# Editing a nanobody against a Streptomyces phosphotransferase

The target, a phosphotransferase from Streptomyces: MRSATRTEMVLEHLSGPTLLEACAAGQVAPPEAGATLAHLLRTLHTVPPRRRPGARVLHLDLHPENVVLTPHGPQVIDWNNTEEGPPGLDWGVSATILAQVAVDPADPRAPLAHATLASLLAHRPADTLTPHDLTEATRRRASTPTMSSRETELLGRAEQLIRRVMSAGAEA

The starting nanobody, numbered sequentially along its chain: EVQLVESGGGLVQAGGSLRLSCVASGIDLSDYPTAWYRQPPGNERDWVATIDGDDTYYADSVKGRFTVSRDNAKNTLYLQMNSLEPEDTATYYCWDFDESIWGQGTLVTVSS

Structure prediction before any mutation:
Amino acid sequence: MRSATRTEMVLEHLSGPTLLEACAAGQVAPPEAGATLAHLLRTLHTVPPRRRPGARVLHLDLHPENVVLTPHGPQVIDWNNTEEGPPGLDWGVSATILAQVAVDPADPRAPLAHATLASLLAHRPADTLTPHDLTEATRRRASTPTMSSRETELLGRAEQLIRRVMSAGAEA
Amino acid sequence: EVQLVESGGGLVQAGGSLRLSCVASGIDLSDYPTAWYRQPPGNERDWVATIDGDDTYYADSVKGRFTVSRDNAKNTLYLQMNSLEPEDTATYYCWDFDESIWGQGTLVTVSS
């Protein structure tokens, strides 16, 4: 499927690697992966909301494993967490997912995740992902029922990383 | 300017040992995790080991043979490689979690 609705995702047969697989294989550079995610978020946030005229459709789980690279372009999958809300929350959730990998000393993917995160944030629209949005995104991640003390520490590091990356790139 | 410079690579026979160094400038290695990665010829970079404070983490393929350590006074990350195998042949890179930068790499060749 080339688009999704909030009620039901109509899936067509998708063929191709995920964005994660393509990055791991060296077929897509991490800055390109981040730009792709940014483009998908911006495109999604132009879709008219179904319930709340001032809100936007949010994916709330967009990361490289949920993007399939097809001959017709990248396609988003796994719409289980969809809500309507502020676009900055969607950017915050994607940033937090990438940052949790980027700060994990035991995750081999940390450098790929860091470079992808930096590029994602560099391509965000002006005034998107406010401090409030980031706090809410990390709060939602922290509400996972099985959160260990180690996972909680890594989430704190992830939030700090996002803030540092945003501050380093805070020019027009 | 932040830089990471690896050294200590070379040609070694299988079963031998090497110690790699990564000297940092412009950043304090003690503040954040630092890692070793390696890129075998014709392949992508693979994670080798990470040090985070007093904690160390290793890829399964190197556990028991490689030891990561840090000398904070010299701002230097080390990788002690023992019982080397031909499959350990790669360019070894250090990577810093804070600045997200790579060194230039040091080549290790393990002959049979």

All structures and binding effects described here were predicted by computer, and none was measured at the bench.

## CDR1 and CDR3 beside the target's helices

The first mutant, Y32F, was a better predicted binder than the starting design and became the incumbent, the design against which later edits were judged. This CDR1 residue rested against the target's R164 both as tyrosine and as phenylalanine, while the binder's framework E44 lost touch with the target's A25. The edit removed only a hydroxyl, so the ring appeared to be the useful part, although the contacts did not explain the gain.

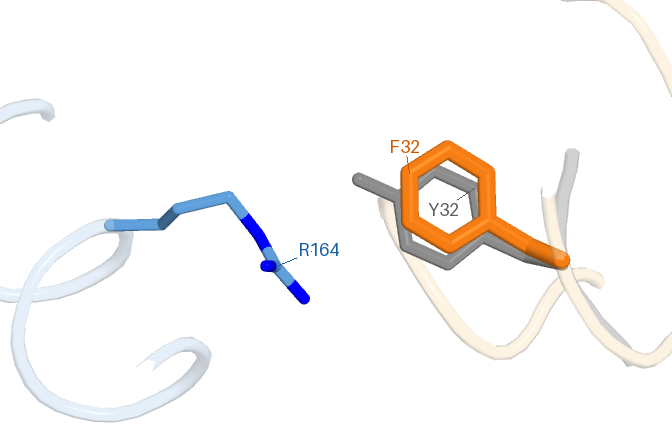
Y32F beside the target's R164, with the old side chain in gray, the new one in orange and the target in blue. These views use one predicted model apiece and draw its polar contacts as dashes; the text goes by what most predictions agree on, which may be fewer bonds.

With F32Y+S100V, computed binding went down sharply. The model could no longer place the nanobody with confidence. One edit restored the starting tyrosine, and the other put a branched, nonpolar valine in CDR3, where serine had touched the target's H114. Since tyrosine had been tolerated before, valine was the likelier cause, but it was not tested alone.

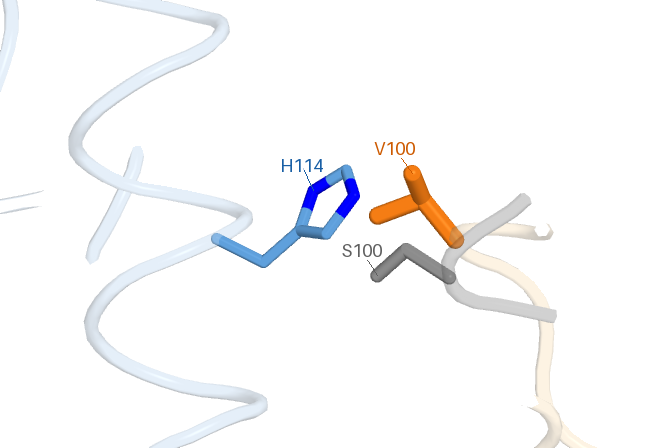
S100V overlaid on the incumbent's pose, near the target's H114.

## CDR2 and the target's loop

T50P+Y57I was a much poorer predicted binder, with no reliable docking position. In the incumbent, both CDR2 residues met the target's loop from D104 to P108. T50 lay against the target's P105 and hydrogen-bonded to its backbone, while Y57 covered the target's P105 and A106 and hydrogen-bonded to its R150. Proline cannot donate a hydrogen bond, and isoleucine has neither ring nor hydroxyl, so either edit could have done the damage.

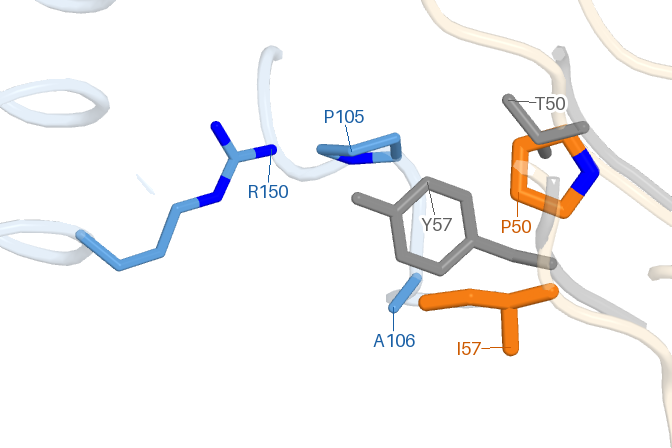
T50P+Y57I overlaid on the incumbent's pose, with the target's P105, A106 and R150.

## CDR3 and the surface around H114

E99Y sent computed binding down steeply. Neither glutamate nor tyrosine at this CDR3 position made a lasting contact with the target. Elsewhere the mutant even gained contacts, with the binder's P33 meeting the target's P105 and its S100 hydrogen-bonding to the target's H114. These changes did not account for the drop, and they showed that added contacts need not mean an improved design.

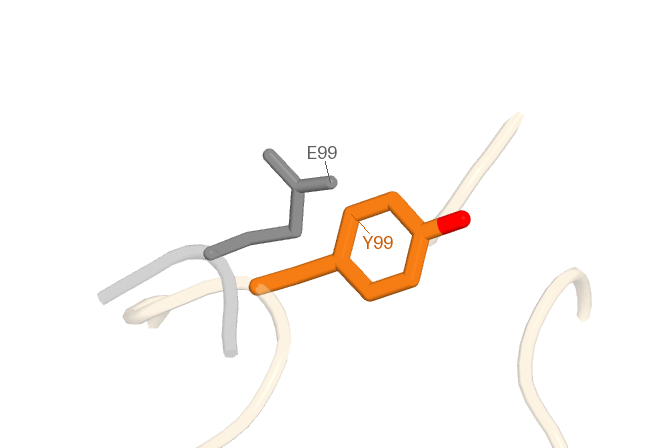
E99Y, with no target residue near enough to be drawn.

Computed binding also went far down with F97L. The binder's F97 had spread across the target's A102, V103, D104, P105 and A110, where a helix gives way to the loop, and with leucine the model found no convincing complex. Leucine is hydrophobic too, which suggested that this patch needed the breadth and flatness of the ring as well as its nonpolar character.

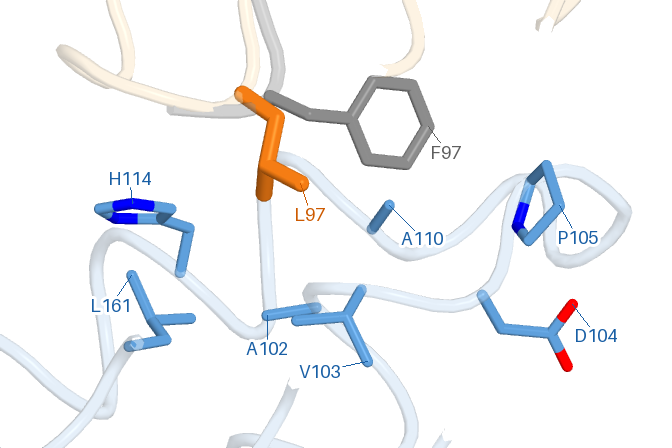
F97L overlaid on the incumbent's pose, among target residues including V103, P105 and A110.

W95M made a far poorer predicted binder. In the incumbent, this CDR3 tryptophan lay against the target's A110, P111 and H114, whereas the methionine mutant could not be docked reliably. A thin, flexible chain probably could not replace a rigid indole, whose broad face suits the rings of proline and histidine.

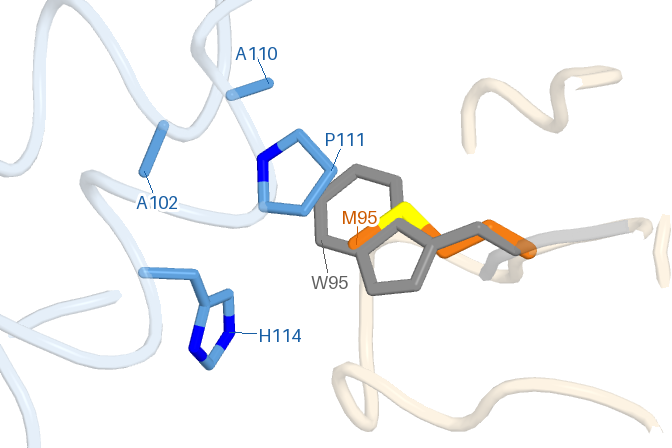
W95M overlaid on the incumbent's pose, with the target's A102, A110, P111 and H114.

For W95Y+F97W, computed binding again went down heavily. Both positions stayed aromatic, yet the arrangement of the two proteins became uncertain. The ring facing the target's P111 and H114 had shrunk, and the one facing its V103 and P105 had grown. The effects could not be separated, but aromatic character alone was evidently not enough for this pair.

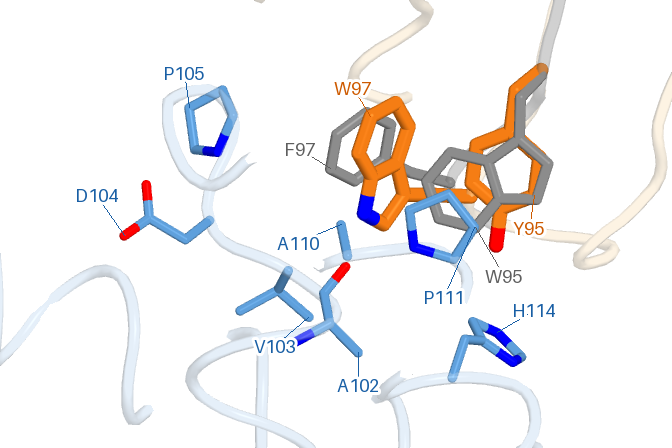
W95Y+F97W overlaid on the incumbent's pose, with the target's A102 to P105, A110, P111 and H114.

The S100H mutant was a much poorer predicted binder. Histidine kept serine's contact with the target's H114 and added a hydrogen bond to it, and the binder's P33 reached the target's P105. However, the binder's W95 lost H114, its W47 lost the target's A106, and its Y57 lost the hydrogen bond to the target's R150. The larger side chain may have won its local bond by nudging the rest of the interface out of place.

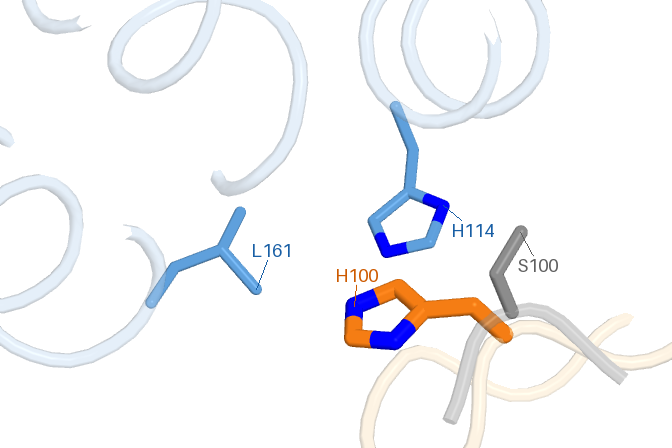
S100H with the target's H114 and L161.

S100G left computed binding about level, and the incumbent stayed. Glycine only grazed the target's H114, and the binder's W47 slipped off the target's A106. The serine side chain therefore seemed to contribute little: removing it was harmless, whereas enlarging it had been costly.

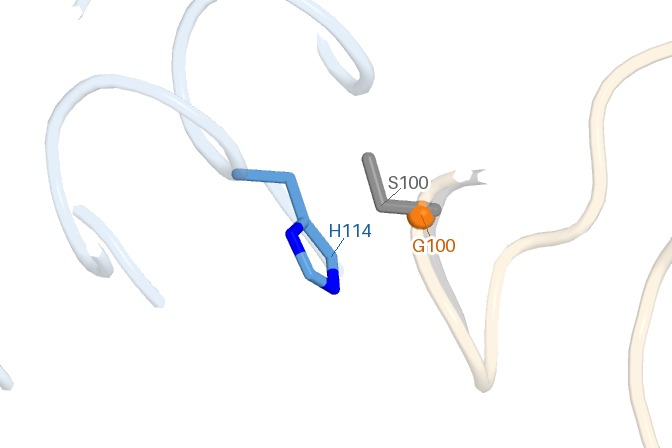
S100G next to the target's H114.

W95R drove computed binding far down. The tryptophan's contacts with the target's A110, P111 and H114 gave way to a complex the model could not settle on. Arginine is long, but it brings a positive charge to a largely nonpolar patch and, like methionine, lacks the wide fused ring that seemed to be needed there.

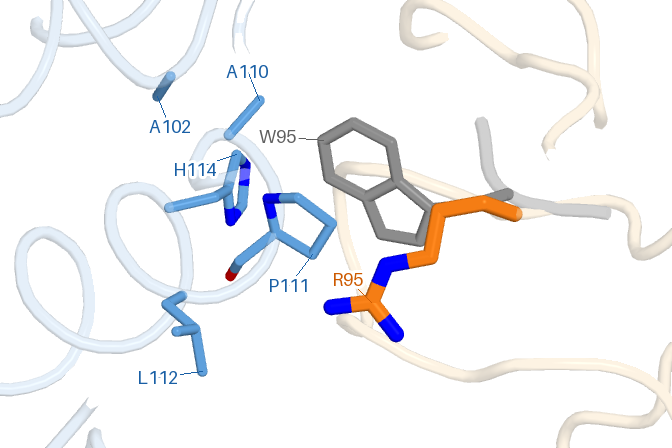
W95R with the target's A102, A110, P111, L112 and H114.

## Where CDR2 and CDR3 meet the loop and helices

T50I gave a far poorer predicted binder, with no trustworthy placement on the target. Isoleucine keeps threonine's branched shape but replaces its hydroxyl with an ethyl group. That plausibly removed the hydrogen bond to the backbone of the target's P105 and crowded the loop at the same time.

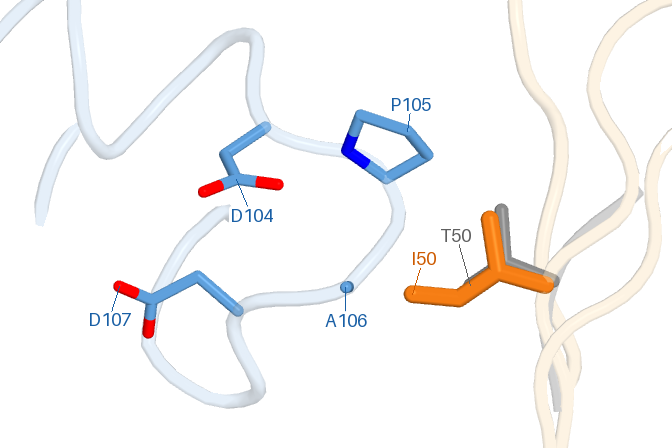
T50I overlaid on the incumbent's pose, beside the target's D104, P105, A106 and D107.

With S100E, computed binding went down by a wide margin. Where serine had touched the target's H114, glutamate left the docking unresolved. An acid might have been expected to suit a surface bearing the target's R164, but the result fitted the pattern of valine and histidine. Side chains larger than serine seemed unwelcome here, whatever their polarity.

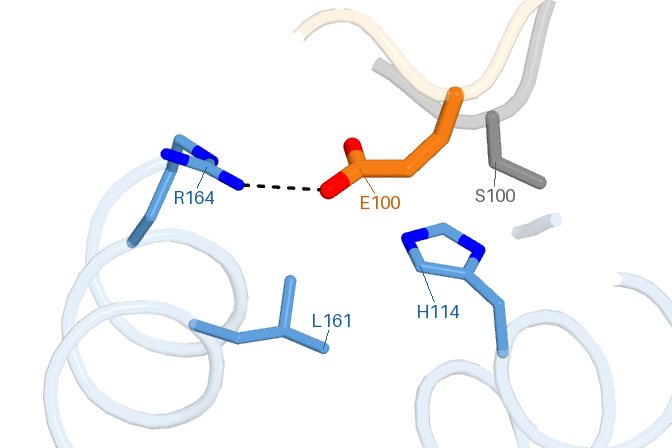
S100E with the target's H114, L161 and R164.

Y57V+W95V was likewise a much poorer predicted binder, and its position on the target was uncertain. The binder lost two large aromatics at once, one covering the target's P105 and A106 and the other its A110, P111 and H114. Valine probably reached neither surface well. Other replacements of W95 had been just as damaging alone, so this mutant revealed little about Y57 itself.

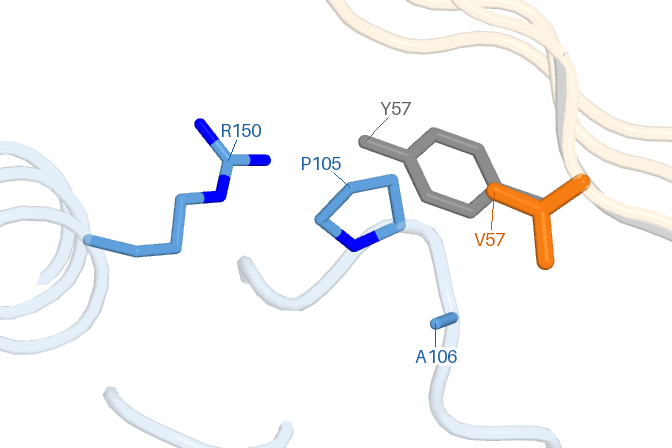
Y57V overlaid on the incumbent's pose, with the target's P105, A106 and R150.

## CDR1, the target's arginines and P105

F32I brought computed binding sharply down. Phenylalanine had leaned on the target's R164, but isoleucine made no persistent target contact. Two framework contacts also went, those of the binder's Y37 with the target's P108 and of its W47 with the target's A106. Since both tyrosine and phenylalanine had reached the arginine, a flat ring probably suited this position better than a shorter, branched chain.

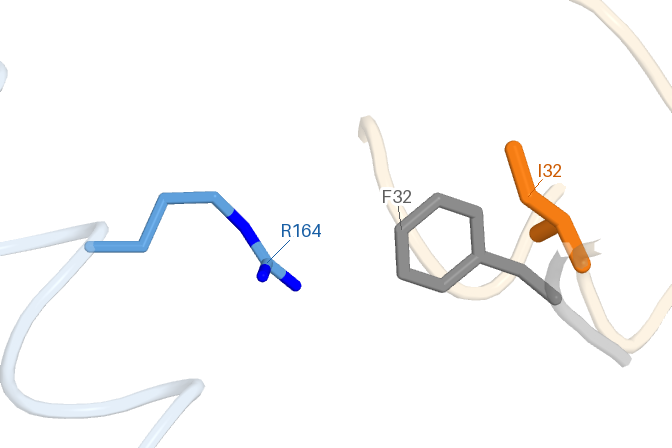
F32I near the target's R164.

T50S was about as good a predicted binder as the incumbent and was not carried forward. Serine kept both the contact with the target's P105 and the hydrogen bond to its backbone, although the binder's F97 lost touch with the target's A102. Set beside T50I, this suggested that a small side chain with a hydroxyl was what mattered, and that threonine's methyl group was dispensable.

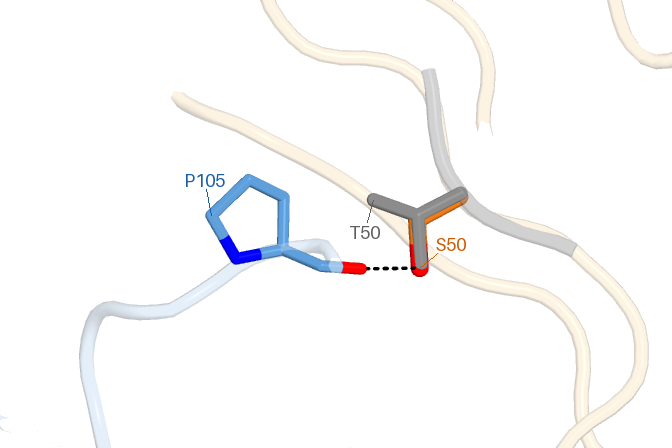
T50S against the target's P105.

With D28T+S100G, computed binding went up, and this mutant became the incumbent. Position 28 in CDR1 had no stable target contact as either aspartate or threonine, and G100 only brushed the target's H114. The binder's F32 now lay against the target's R157 and L161, and its P33 met the target's P105. In exchange, the binder's W47, W95 and F97 lost the target's A106, A110 and A102, respectively.

Because S100G alone had been neutral, the gain seemed to depend on D28T, either by itself or together with the glycine. One possibility was that it reshaped CDR1 and brought the F32 ring onto the helix, but D28T was never tested separately.

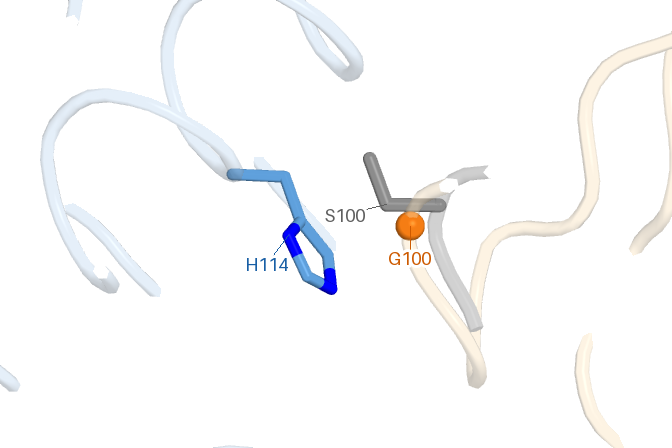
The S100G edit of D28T+S100G, next to the target's H114.

D52E was a far poorer predicted binder than this new incumbent. Glutamate preserved the CDR2 salt bridge to the target's R157 but lost aspartate's contact with the target's P105. The binder's F32 came away from the target's R157 and L161, and its P33 also left R157. New contacts from the binder's E44, W95 and F97 to the target's A25, A110 and D104 did not compensate. The extra methylene may have kept the charge pair while holding CDR1 away from the helix.

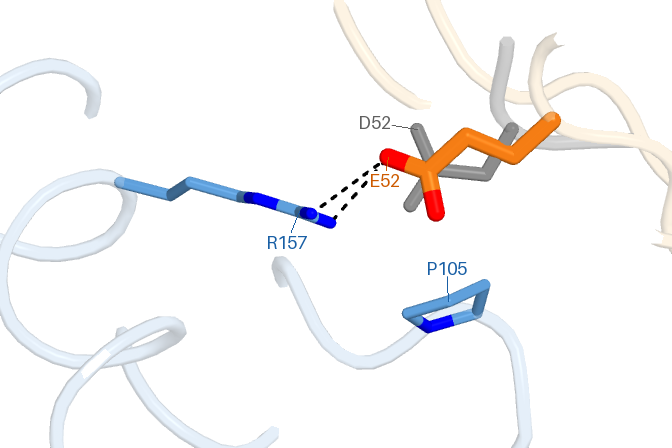
D52E with the target's P105 and R157.

T50L took computed binding a long way down. Threonine's hydrogen-bonded fit against the target's P105 was replaced by a complex with no dependable orientation. Like isoleucine, leucine is larger and has no hydroxyl, which reinforced the inference that this site called for a small hydrogen-bond donor.

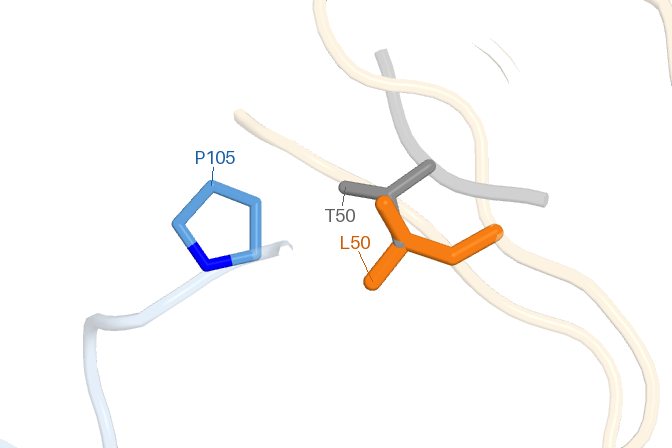
T50L beside the target's P105.

## The interface as a whole

The best design overall carried D28T+Y32F+S100G. It was a much better predicted binder than the starting nanobody, and its interface was modelled with confidence.

Its sequence: EVQLVESGGGLVQAGGSLRLSCVASGITLSDFPTAWYRQPPGNERDWVATIDGDDTYYADSVKGRFTVSRDNAKNTLYLQMNSLEPEDTATYYCWDFDEGIWGQGTLVTVSS

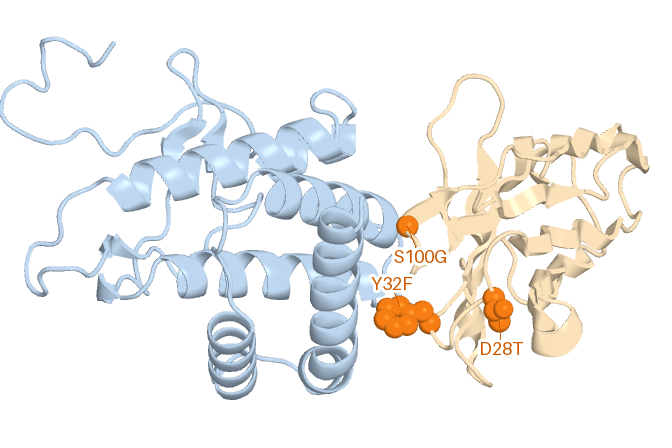
The final complex, with the target in pale blue, the binder in pale orange and the side chains that differ from the start as orange spheres.

The predictions favored a binder that surrounded the target's proline-rich loop and neighboring helices with aromatic rings. In CDR3, W95 covered the target's P111 and H114, and F97 covered its V103, P105 and A110, with no tested replacement tolerated at either position. In CDR1, phenylalanine was preferred at 32, where it ended up against the target's R157 and L161, next to the binder's P33. The binder's Y57 lay over the target's P105 and A106, but it was only edited in pairs. Its framework Y37, W47 and W102 covered the target's P108 and P111 and were never varied.

Among the polar positions, the predictions favored threonine or serine at binder position 50, bonded to the backbone of the target's P105, and the short aspartate at 52, paired with the target's R157. The binder's D98, also untested, formed a salt bridge with the target's R164, and the backbones of F97 and D98 hydrogen-bonded to the target's H114. Binder position 100 was best kept as small as serine or glycine, with glycine most favorable alongside T28.

The changes to avoid, by these predictions, were aliphatic or charged replacements for the central rings, larger nonpolar residues at 50, a longer acid at 52, tyrosine in place of E99 and added bulk at 100.